Substitutions in a nanobody against a Paracoccus anti-sigma factor antagonist

The target is an anti-sigma factor antagonist from Paracoccus.

Target sequence: MFRITRPAAGRSCEIRLRTGRLTATNATAFRDQVYDLIDQGEDRLVVDLAAVDFIDSTAISALVGVLKRLGMRGEIVLCGLSGSVAGMFRITRMDKVFPVFADCAAASAALRGRS

Starting nanobody, numbered sequentially along the chain: EVQLVESGGGVVQPGGSLRLSCAASGFTISDISVYWYRQAAGIERELIARIIGDIATNYVDSVKGRFTISRDNSENTMYLQMNSLRAEDTGLYYCAAGEPRIRLRGDPDYWGQGTLVTVSS

Backbone model:
Amino acid sequence: MFRITRPAAGRSCEIRLRTGRLTATNATAFRDQVYDLIDQGEDRLVVDLAAVDFIDSTAISALVGVLKRLGMRGEIVLCGLSGSVAGMFRITRMDKVFPVFADCAAASAALRGRS
Amino acid sequence: EVQLVESGGGVVQPGGSLRLSCAASGFTISDISVYWYRQAAGIERELIARIIGDIATNYVDSVKGRFTISRDNSENTMYLQMNSLRAEDTGLYYCAAGEPRIRLRGDPDYWGQGTLVTVSS
């Protein structure tokens, strides 16, 4: 479902989705796996949605759940939103909730800027 | 013109309470995230409380349970209720609003000028 990469610089955890769709069929499983990462101490998350063409309300709820689990102890940022996914974020106002970057390099650089 | 204006700061004894207000003009606070920061003498400004859209409200541990951030969309105003104040809460308090690039590390788009809170016996 996704691949995890930890860049040598900084403390970020890059989560690259390997599915074209994040929906009710897999969003809860994704959320629970990210919860496990947070519980193990990952507090700087980059979620790469470049492979994702479609999301639904369950996917949005999963991302909100991750944000709430992190609280003030960590950050989640997104990158690689396709036109359709970016449109969904704009309509639901999730672009005002999650910081969004063009790609993982930009997102990771932003997380490193205030070490 | 876009402005945030804080008010309600002052001198208070330890254990006391204050309510800070932050009135917004030139934009509508209901659509964006809102924040309170504080700055004690000689240290960097720190984020202490925030409301993220309509989704979440967060506090740093040092104020959790004592401070409450809120907003009144009909008055285009946000508030910080501060209870059980301590000497270490002394500082300049700023309201802020906007879509920061990184919530803990980035700066919001709009800032007030600050209101001073002094907690002393």

All structures and outcomes here are predicted by a model, and none has been checked by experiment.

What happens when the starting nanobody, our first baseline, receives Arg50→His/Arg103→Asn/Arg105→Lys? In CDR2, Arg50 hydrogen-bonds to the backbone of target Gly71 and rests against target Met72. In CDR3, Arg103 makes a backbone hydrogen bond to target Glu75, while Arg105 has no lasting contact. The variant ranks about level, so the baseline stays. His50 keeps only the Met72 contact, and Lys105 remains free. Asn103 preserves the bond to Glu75, probably because a backbone bond needs no particular side chain.

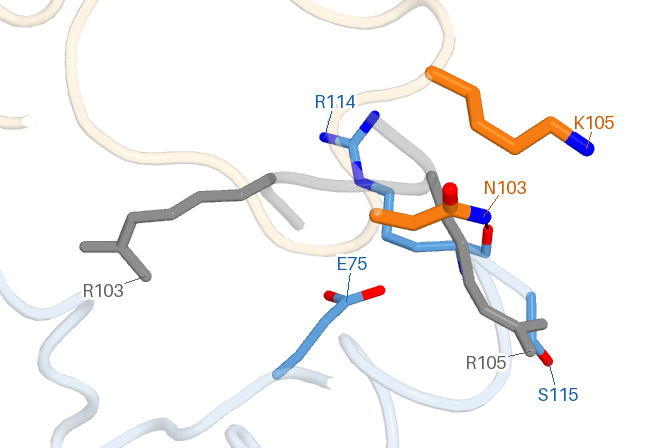
Arg103→Asn/Arg105→Lys near target Glu75, Arg114 and Ser115, with the old binder laid onto the new pose, old side chains gray, new ones orange and target residues blue. Throughout, dashed lines are the polar contacts of just the one model drawn; the text counts only contacts that most of the models share.

What about Arg103→Pro alone, at the residue whose backbone bonds to target Glu75? This design ranks higher and becomes the baseline. Pro103 loses the bond and only grazes Glu75, so the contacts do not explain the gain. Its ring may restrict CDR3 to a shape that suits the target.

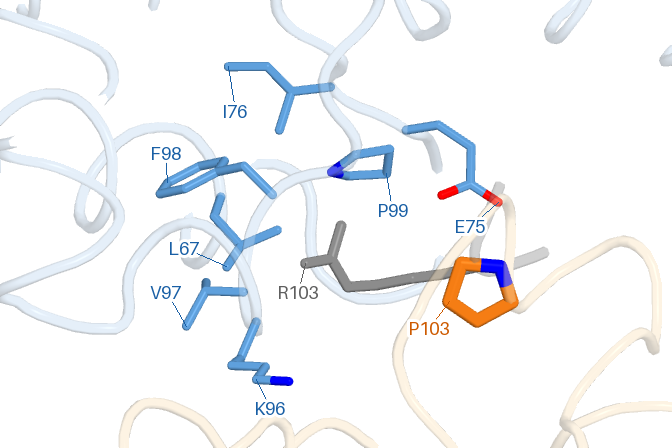
Arg103→Pro, with target residues including Glu75, Ile76 and Pro99.

Next door, nanobody Ile102 lies against target Glu75 and Ala110. How does Ile102→Asn fare? It comes out far behind in the prediction and is dropped. The model cannot place it reliably on the target. Asparagine is similar in size but polar, which suggests that this position needs a nonpolar surface.

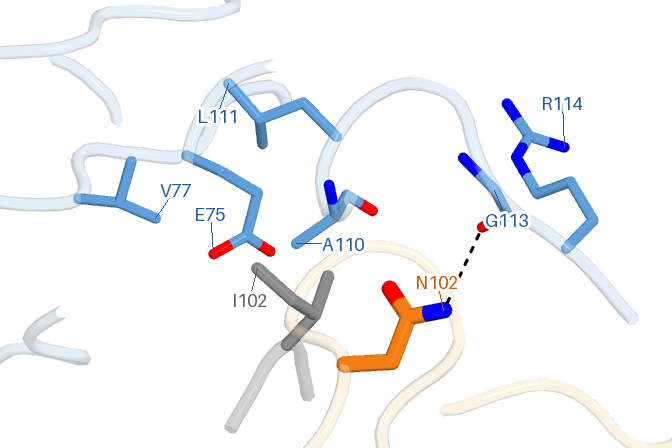
Ile102→Asn amid target Glu75, Val77, Ala110 and Leu111.

Where does Arg50→Tyr/Arg101→Ile/Pro103→Ala land? Arg50 holds target Gly71 and Met72, while Arg101 and Pro103 just brush target Pro99 and Glu75, respectively. By the model, this variant is far less likely to bind, and it is set aside with no dependable bound structure. Losing the arginine's hydrogen bond or the proline's stiffness could matter, but the trial cannot separate the three substitutions.

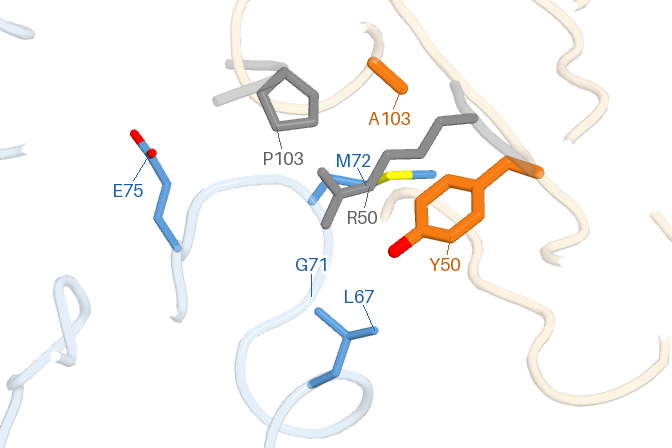
Arg50→Tyr/Pro103→Ala with target Leu67, Gly71, Met72 and Glu75.

Nanobody Ala56, in CDR2, touches target Lys68. What does the longer side chain of Ala56→Met do? The ranking is essentially unchanged, and alanine stays. Met56 reaches target Leu67 as well as Lys68, and nanobody Ile102 picks up target Leu111. There seems to be room here, but extra contact alone brings no clear advantage.

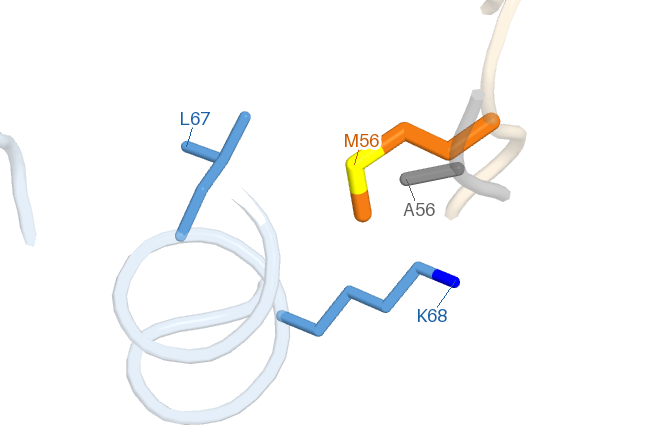
Ala56→Met beside target Leu67 and Lys68.

How does Asp31→Gln/Ile52→Trp/Asn58→Trp compare? Asp31, in CDR1, forms a salt bridge with target Arg93. In CDR2, Ile52 meets target Leu67 and Val97, and Asn58 meets target Gly71 and Met72. The variant ranks far lower and is discarded. No convincing complex emerges. Two tryptophans may crowd the interface while glutamine removes a paired charge, though no single substitution can be blamed.

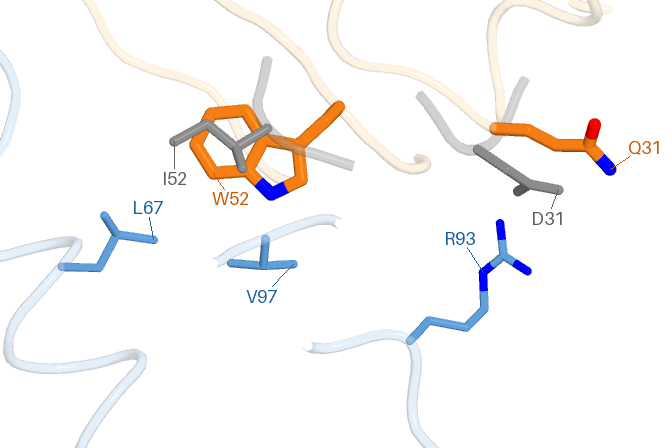
Ile52→Trp/Asp31→Gln near target Leu67, Arg93 and Val97, with the variant laid onto the earlier design's pose.

What would you expect from Asn58→Pro/Leu104→Ile? Asn58 sits against target Gly71 and Met72. Leu104, in CDR3, covers target Met72, Gly74 and Glu75 and makes a backbone hydrogen bond to the last. The pair comes out behind in the prediction and is not kept. Its placement is uncertain, but proline might distort the CDR2 backbone, or isoleucine's earlier branching might fit poorly.

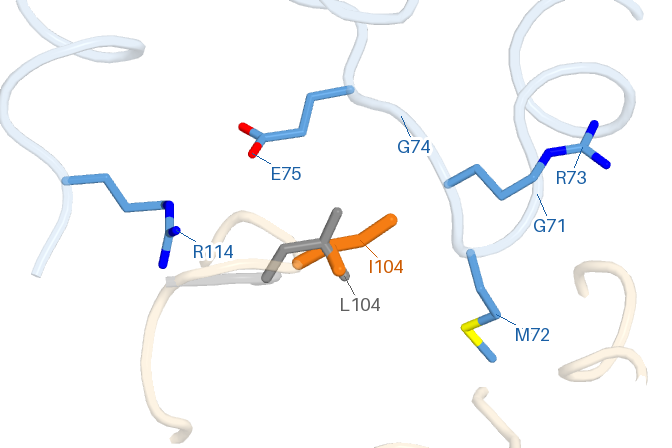
Leu104→Ile by target Met72, Gly74 and Glu75.

And Asp31→Glu/Ala56→Asp/Arg101→Trp? Asp31 pairs with target Arg93, Ala56 touches target Lys68, and Arg101 skims target Pro99. This design is expected to be a weaker binder, so the baseline holds. Asp56 still touches Lys68 but forms no salt bridge, and neither Glu31 nor Trp101 finds a steady partner. The Arg93 pairing may depend on length as well as charge, although the other substitutions could contribute.

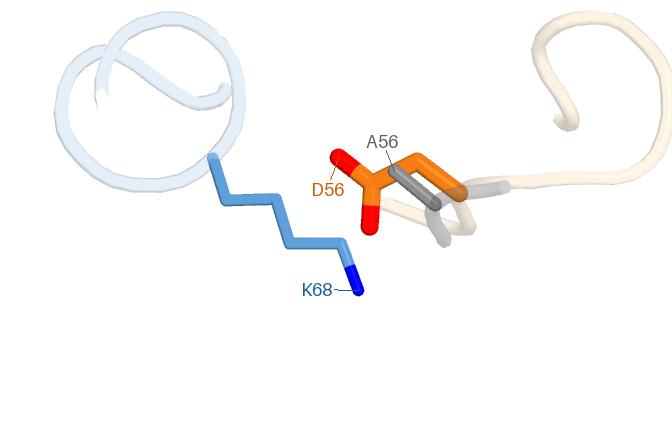
Ala56→Asp next to target Lys68.

Which way does Ser33→Asn/Ala56→Val/Glu99→Asp move things? Ser33, in CDR1, grazes target Lys96, and Ala56 contacts target Lys68. Glu99, in CDR3, lies along that same Lys96 and forms a salt bridge with it. The prediction is roughly a tie, and nothing is carried forward. Asn33 still grazes Lys96, Val56 adds target Leu67, and the shorter Asp99 loses its contact. Either that bridge matters little, or another change offsets its loss.

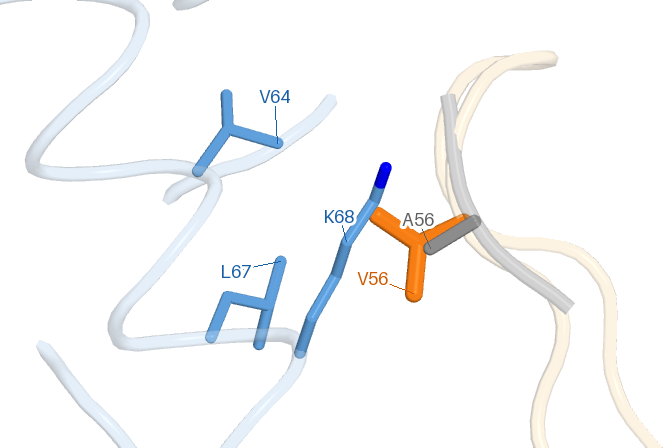
Ala56→Val with target Val64, Leu67 and Lys68.

What follows from Asp31→Gly/Ala56→Met/Asn58→Asp? On the target, the old residues engage Arg93, Lys68 and the Gly71–Met72 loop, respectively. The variant ranks about even with the baseline, which remains in place. Gly31 gives up the salt bridge, Met56 adds target Leu67, and Asp58 adds a hydrogen bond to the backbone of target Met72. Nanobody Arg101 also reaches target Phe101, and nanobody Arg105 gains a backbone bond to target Glu75. Gains and losses may be cancelling.

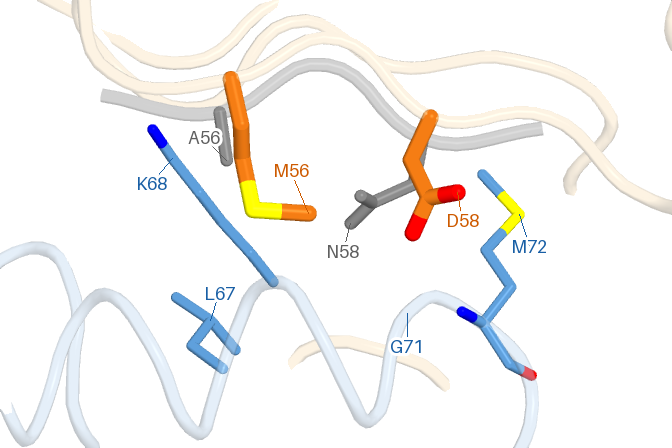
Asn58→Asp/Ala56→Met along target Leu67, Lys68, Gly71 and Met72.

How about Gly53→Ala/Ala56→Met/Asn58→Asp, all in CDR2? Gly53 has no stable contact, Ala56 touches target Lys68, and Asn58 touches target Gly71 and Met72. The model finds this design far more likely to bind, and it becomes the baseline. Ala53 meets target Lys96, Met56 spans target Leu67 and Lys68, and Asp58 rests on Met72. In CDR3, Pro100 gains target Phe98 and Ile102 gains target Val77. Alanine may steady the loop, but it cannot take sole credit, since this design also differs from the previous variant by keeping Asp31.

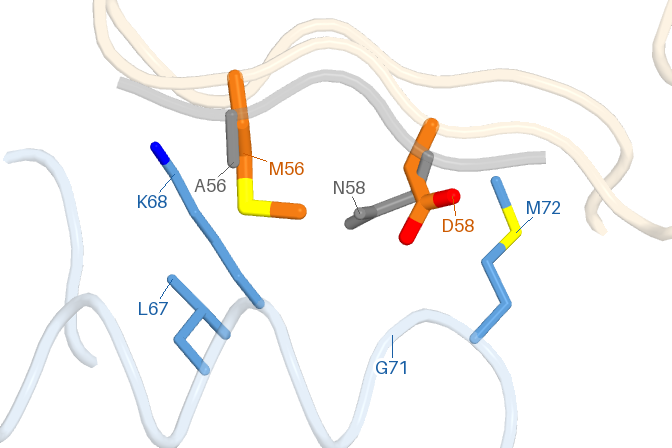
Asn58→Asp/Ala56→Met facing target Leu67, Lys68, Gly71 and Met72.

What does Asp31→Gly do by itself, replacing the salt-bridge partner of target Arg93? It ranks far below the new baseline, so aspartate stays. Gly31 scarcely reaches target Arg93 and Lys96, and the nanobody shifts. Its Arg50 loses the bond to target Gly71, its Ile52 leaves target Leu67, and its Pro100 leaves target Lys96. The bridge appears to position the wider interface, and its absence may have masked a gain in the earlier Gly31 variant.

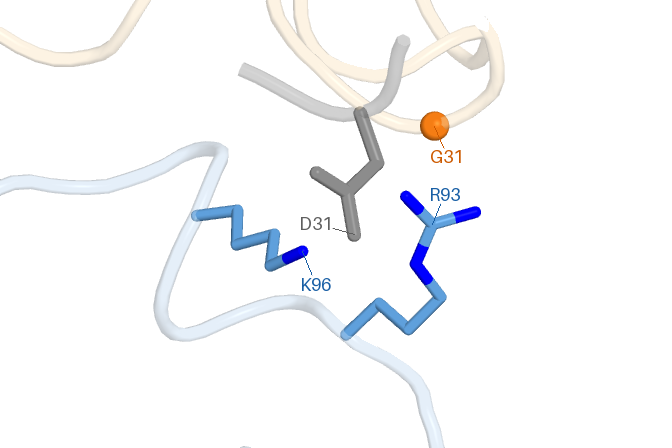
Asp31→Gly opposite target Arg93 and Lys96.

In CDR3, Arg101 only brushes target Glu75 and Pro99, and Pro108 has no regular contact. What comes of Arg101→Lys/Pro108→Ala? The pair comes out ahead in the prediction, and both join the baseline. Lys101 makes the same faint contacts, Ala108 makes none steadily, and nanobody Ile102 loses target Val77. These contacts do not account for the improvement, which might lie in the loop's conformation.

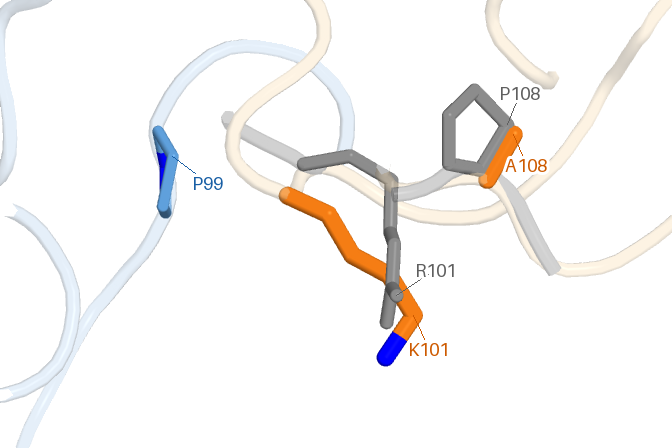
Arg101→Lys/Pro108→Ala with target Pro99.

Where would you place Asp54→Ile/Tyr59→Phe/Leu104→Phe? In CDR2, Asp54 has no consistent partner and Tyr59 skims target Met72. Leu104 lies across target Met72, Gly74 and Glu75, with its backbone bond to Glu75. The result is expected to be a much weaker binder and is dropped. Ile54 and Phe59 behave like their predecessors. Phe104 keeps the packing, but its backbone bond moves to target Arg114, and nanobody Pro103 loses contact with Glu75. The ring may displace CDR3, though its effect is not isolated.

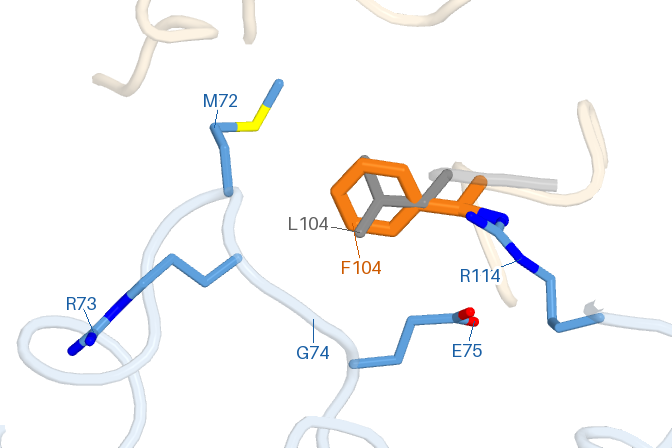
Leu104→Phe among target Met72, Gly74, Glu75 and Arg114.

In the current baseline, Asp58 touches target Gly71 and Met72 and hydrogen-bonds to the latter's backbone. How does Asp58→Phe turn out? It falls far behind in the prediction, and aspartate is retained. Phe58 spreads over target Leu67, Lys68, Gly71 and Met72 but lacks the bond. Nanobody Met56 gains target Val64, while nanobody Ile55 loses both Val64 and target Val97. The ring probably gains its contacts by disturbing the fit of CDR2.

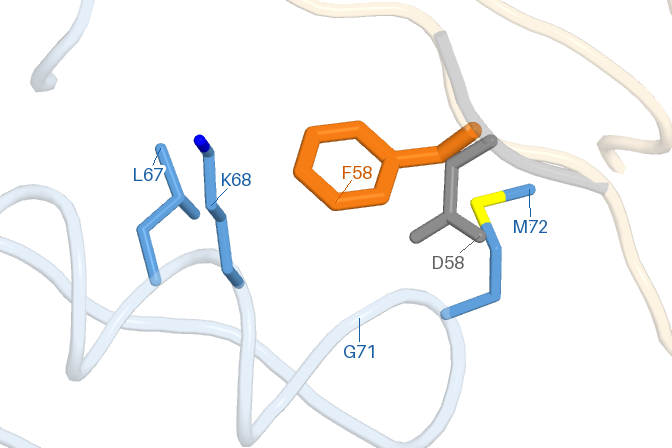
Asp58→Phe against target Leu67, Lys68, Gly71 and Met72.

What of Arg50→Ser, where arginine bonds to the backbone of target Gly71 and leans on target Met72? The variant ranks lower and is not adopted. Ser50 hardly reaches Met72 and loses the bond, while nanobody Ile52 and Pro103 lose target Leu67 and Glu75, respectively. Histidine also lacked that bond, yet its variant held level in the first trial, so enough bulk to cover Met72 may be what counts.

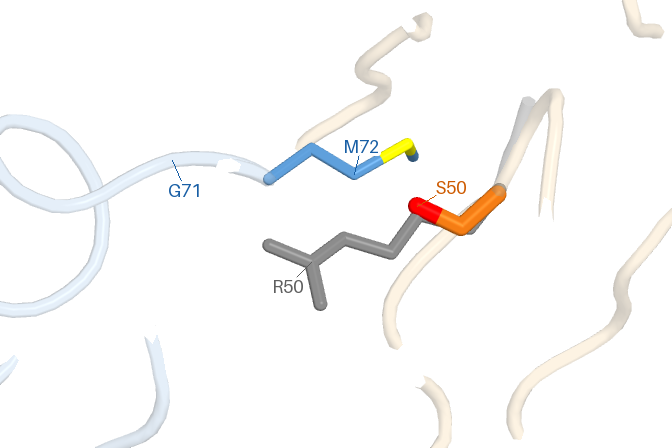
Arg50→Ser near target Gly71 and Met72.

The best design overall carries Gly53→Ala/Ala56→Met/Asn58→Asp/Arg101→Lys/Arg103→Pro/Pro108→Ala. It ranks far higher than the starting nanobody, and its interface is predicted with confidence.

Final sequence: EVQLVESGGGVVQPGGSLRLSCAASGFTISDISVYWYRQAAGIERELIARIIADIMTDYVDSVKGRFTISRDNSENTMYLQMNSLRAEDTGLYYCAAGEPKIPLRGDADYWGQGTLVTVSS

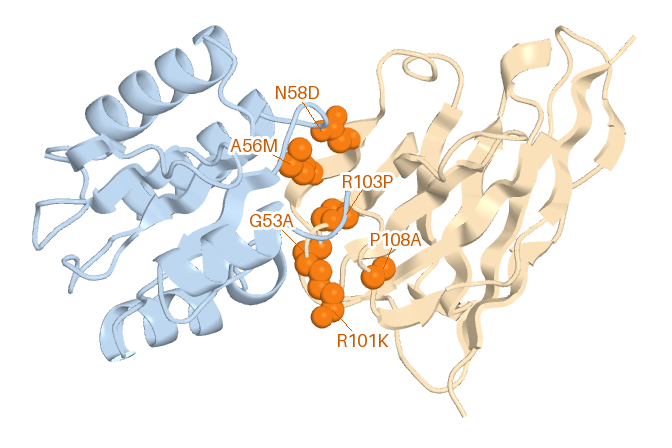
The whole final complex, with the target pale blue, the nanobody pale orange and side chains that differ from the start as orange spheres.

So what does this target want from a binder? The predictions favor aspartate at nanobody position 31, paired with target Arg93, and nonpolar Ile102 against target Glu75 and Leu111. Around target Met72, they favor a sizeable residue such as Arg50, a small polar one such as Asp58, and probably Leu104, which is only ever changed alongside other positions. Nanobody Ile52 and Ile55 cover the hydrophobic patch of target Val64, Leu67 and Val97, while nanobody Pro100 lies along target Asp95 to Pro99.

Within the nanobody, Pro103 is favored on its own, Ala53 with Met56 and Asp58 as a group, and Lys101 with Ala108 as a pair. The predictions argue against removing the Asp31 bridge, putting polar asparagine at 102, shrinking 50 to serine, or placing an aromatic ring at 58 and perhaps at 104. They favor preserving the fit of the loops over simply touching more of the target.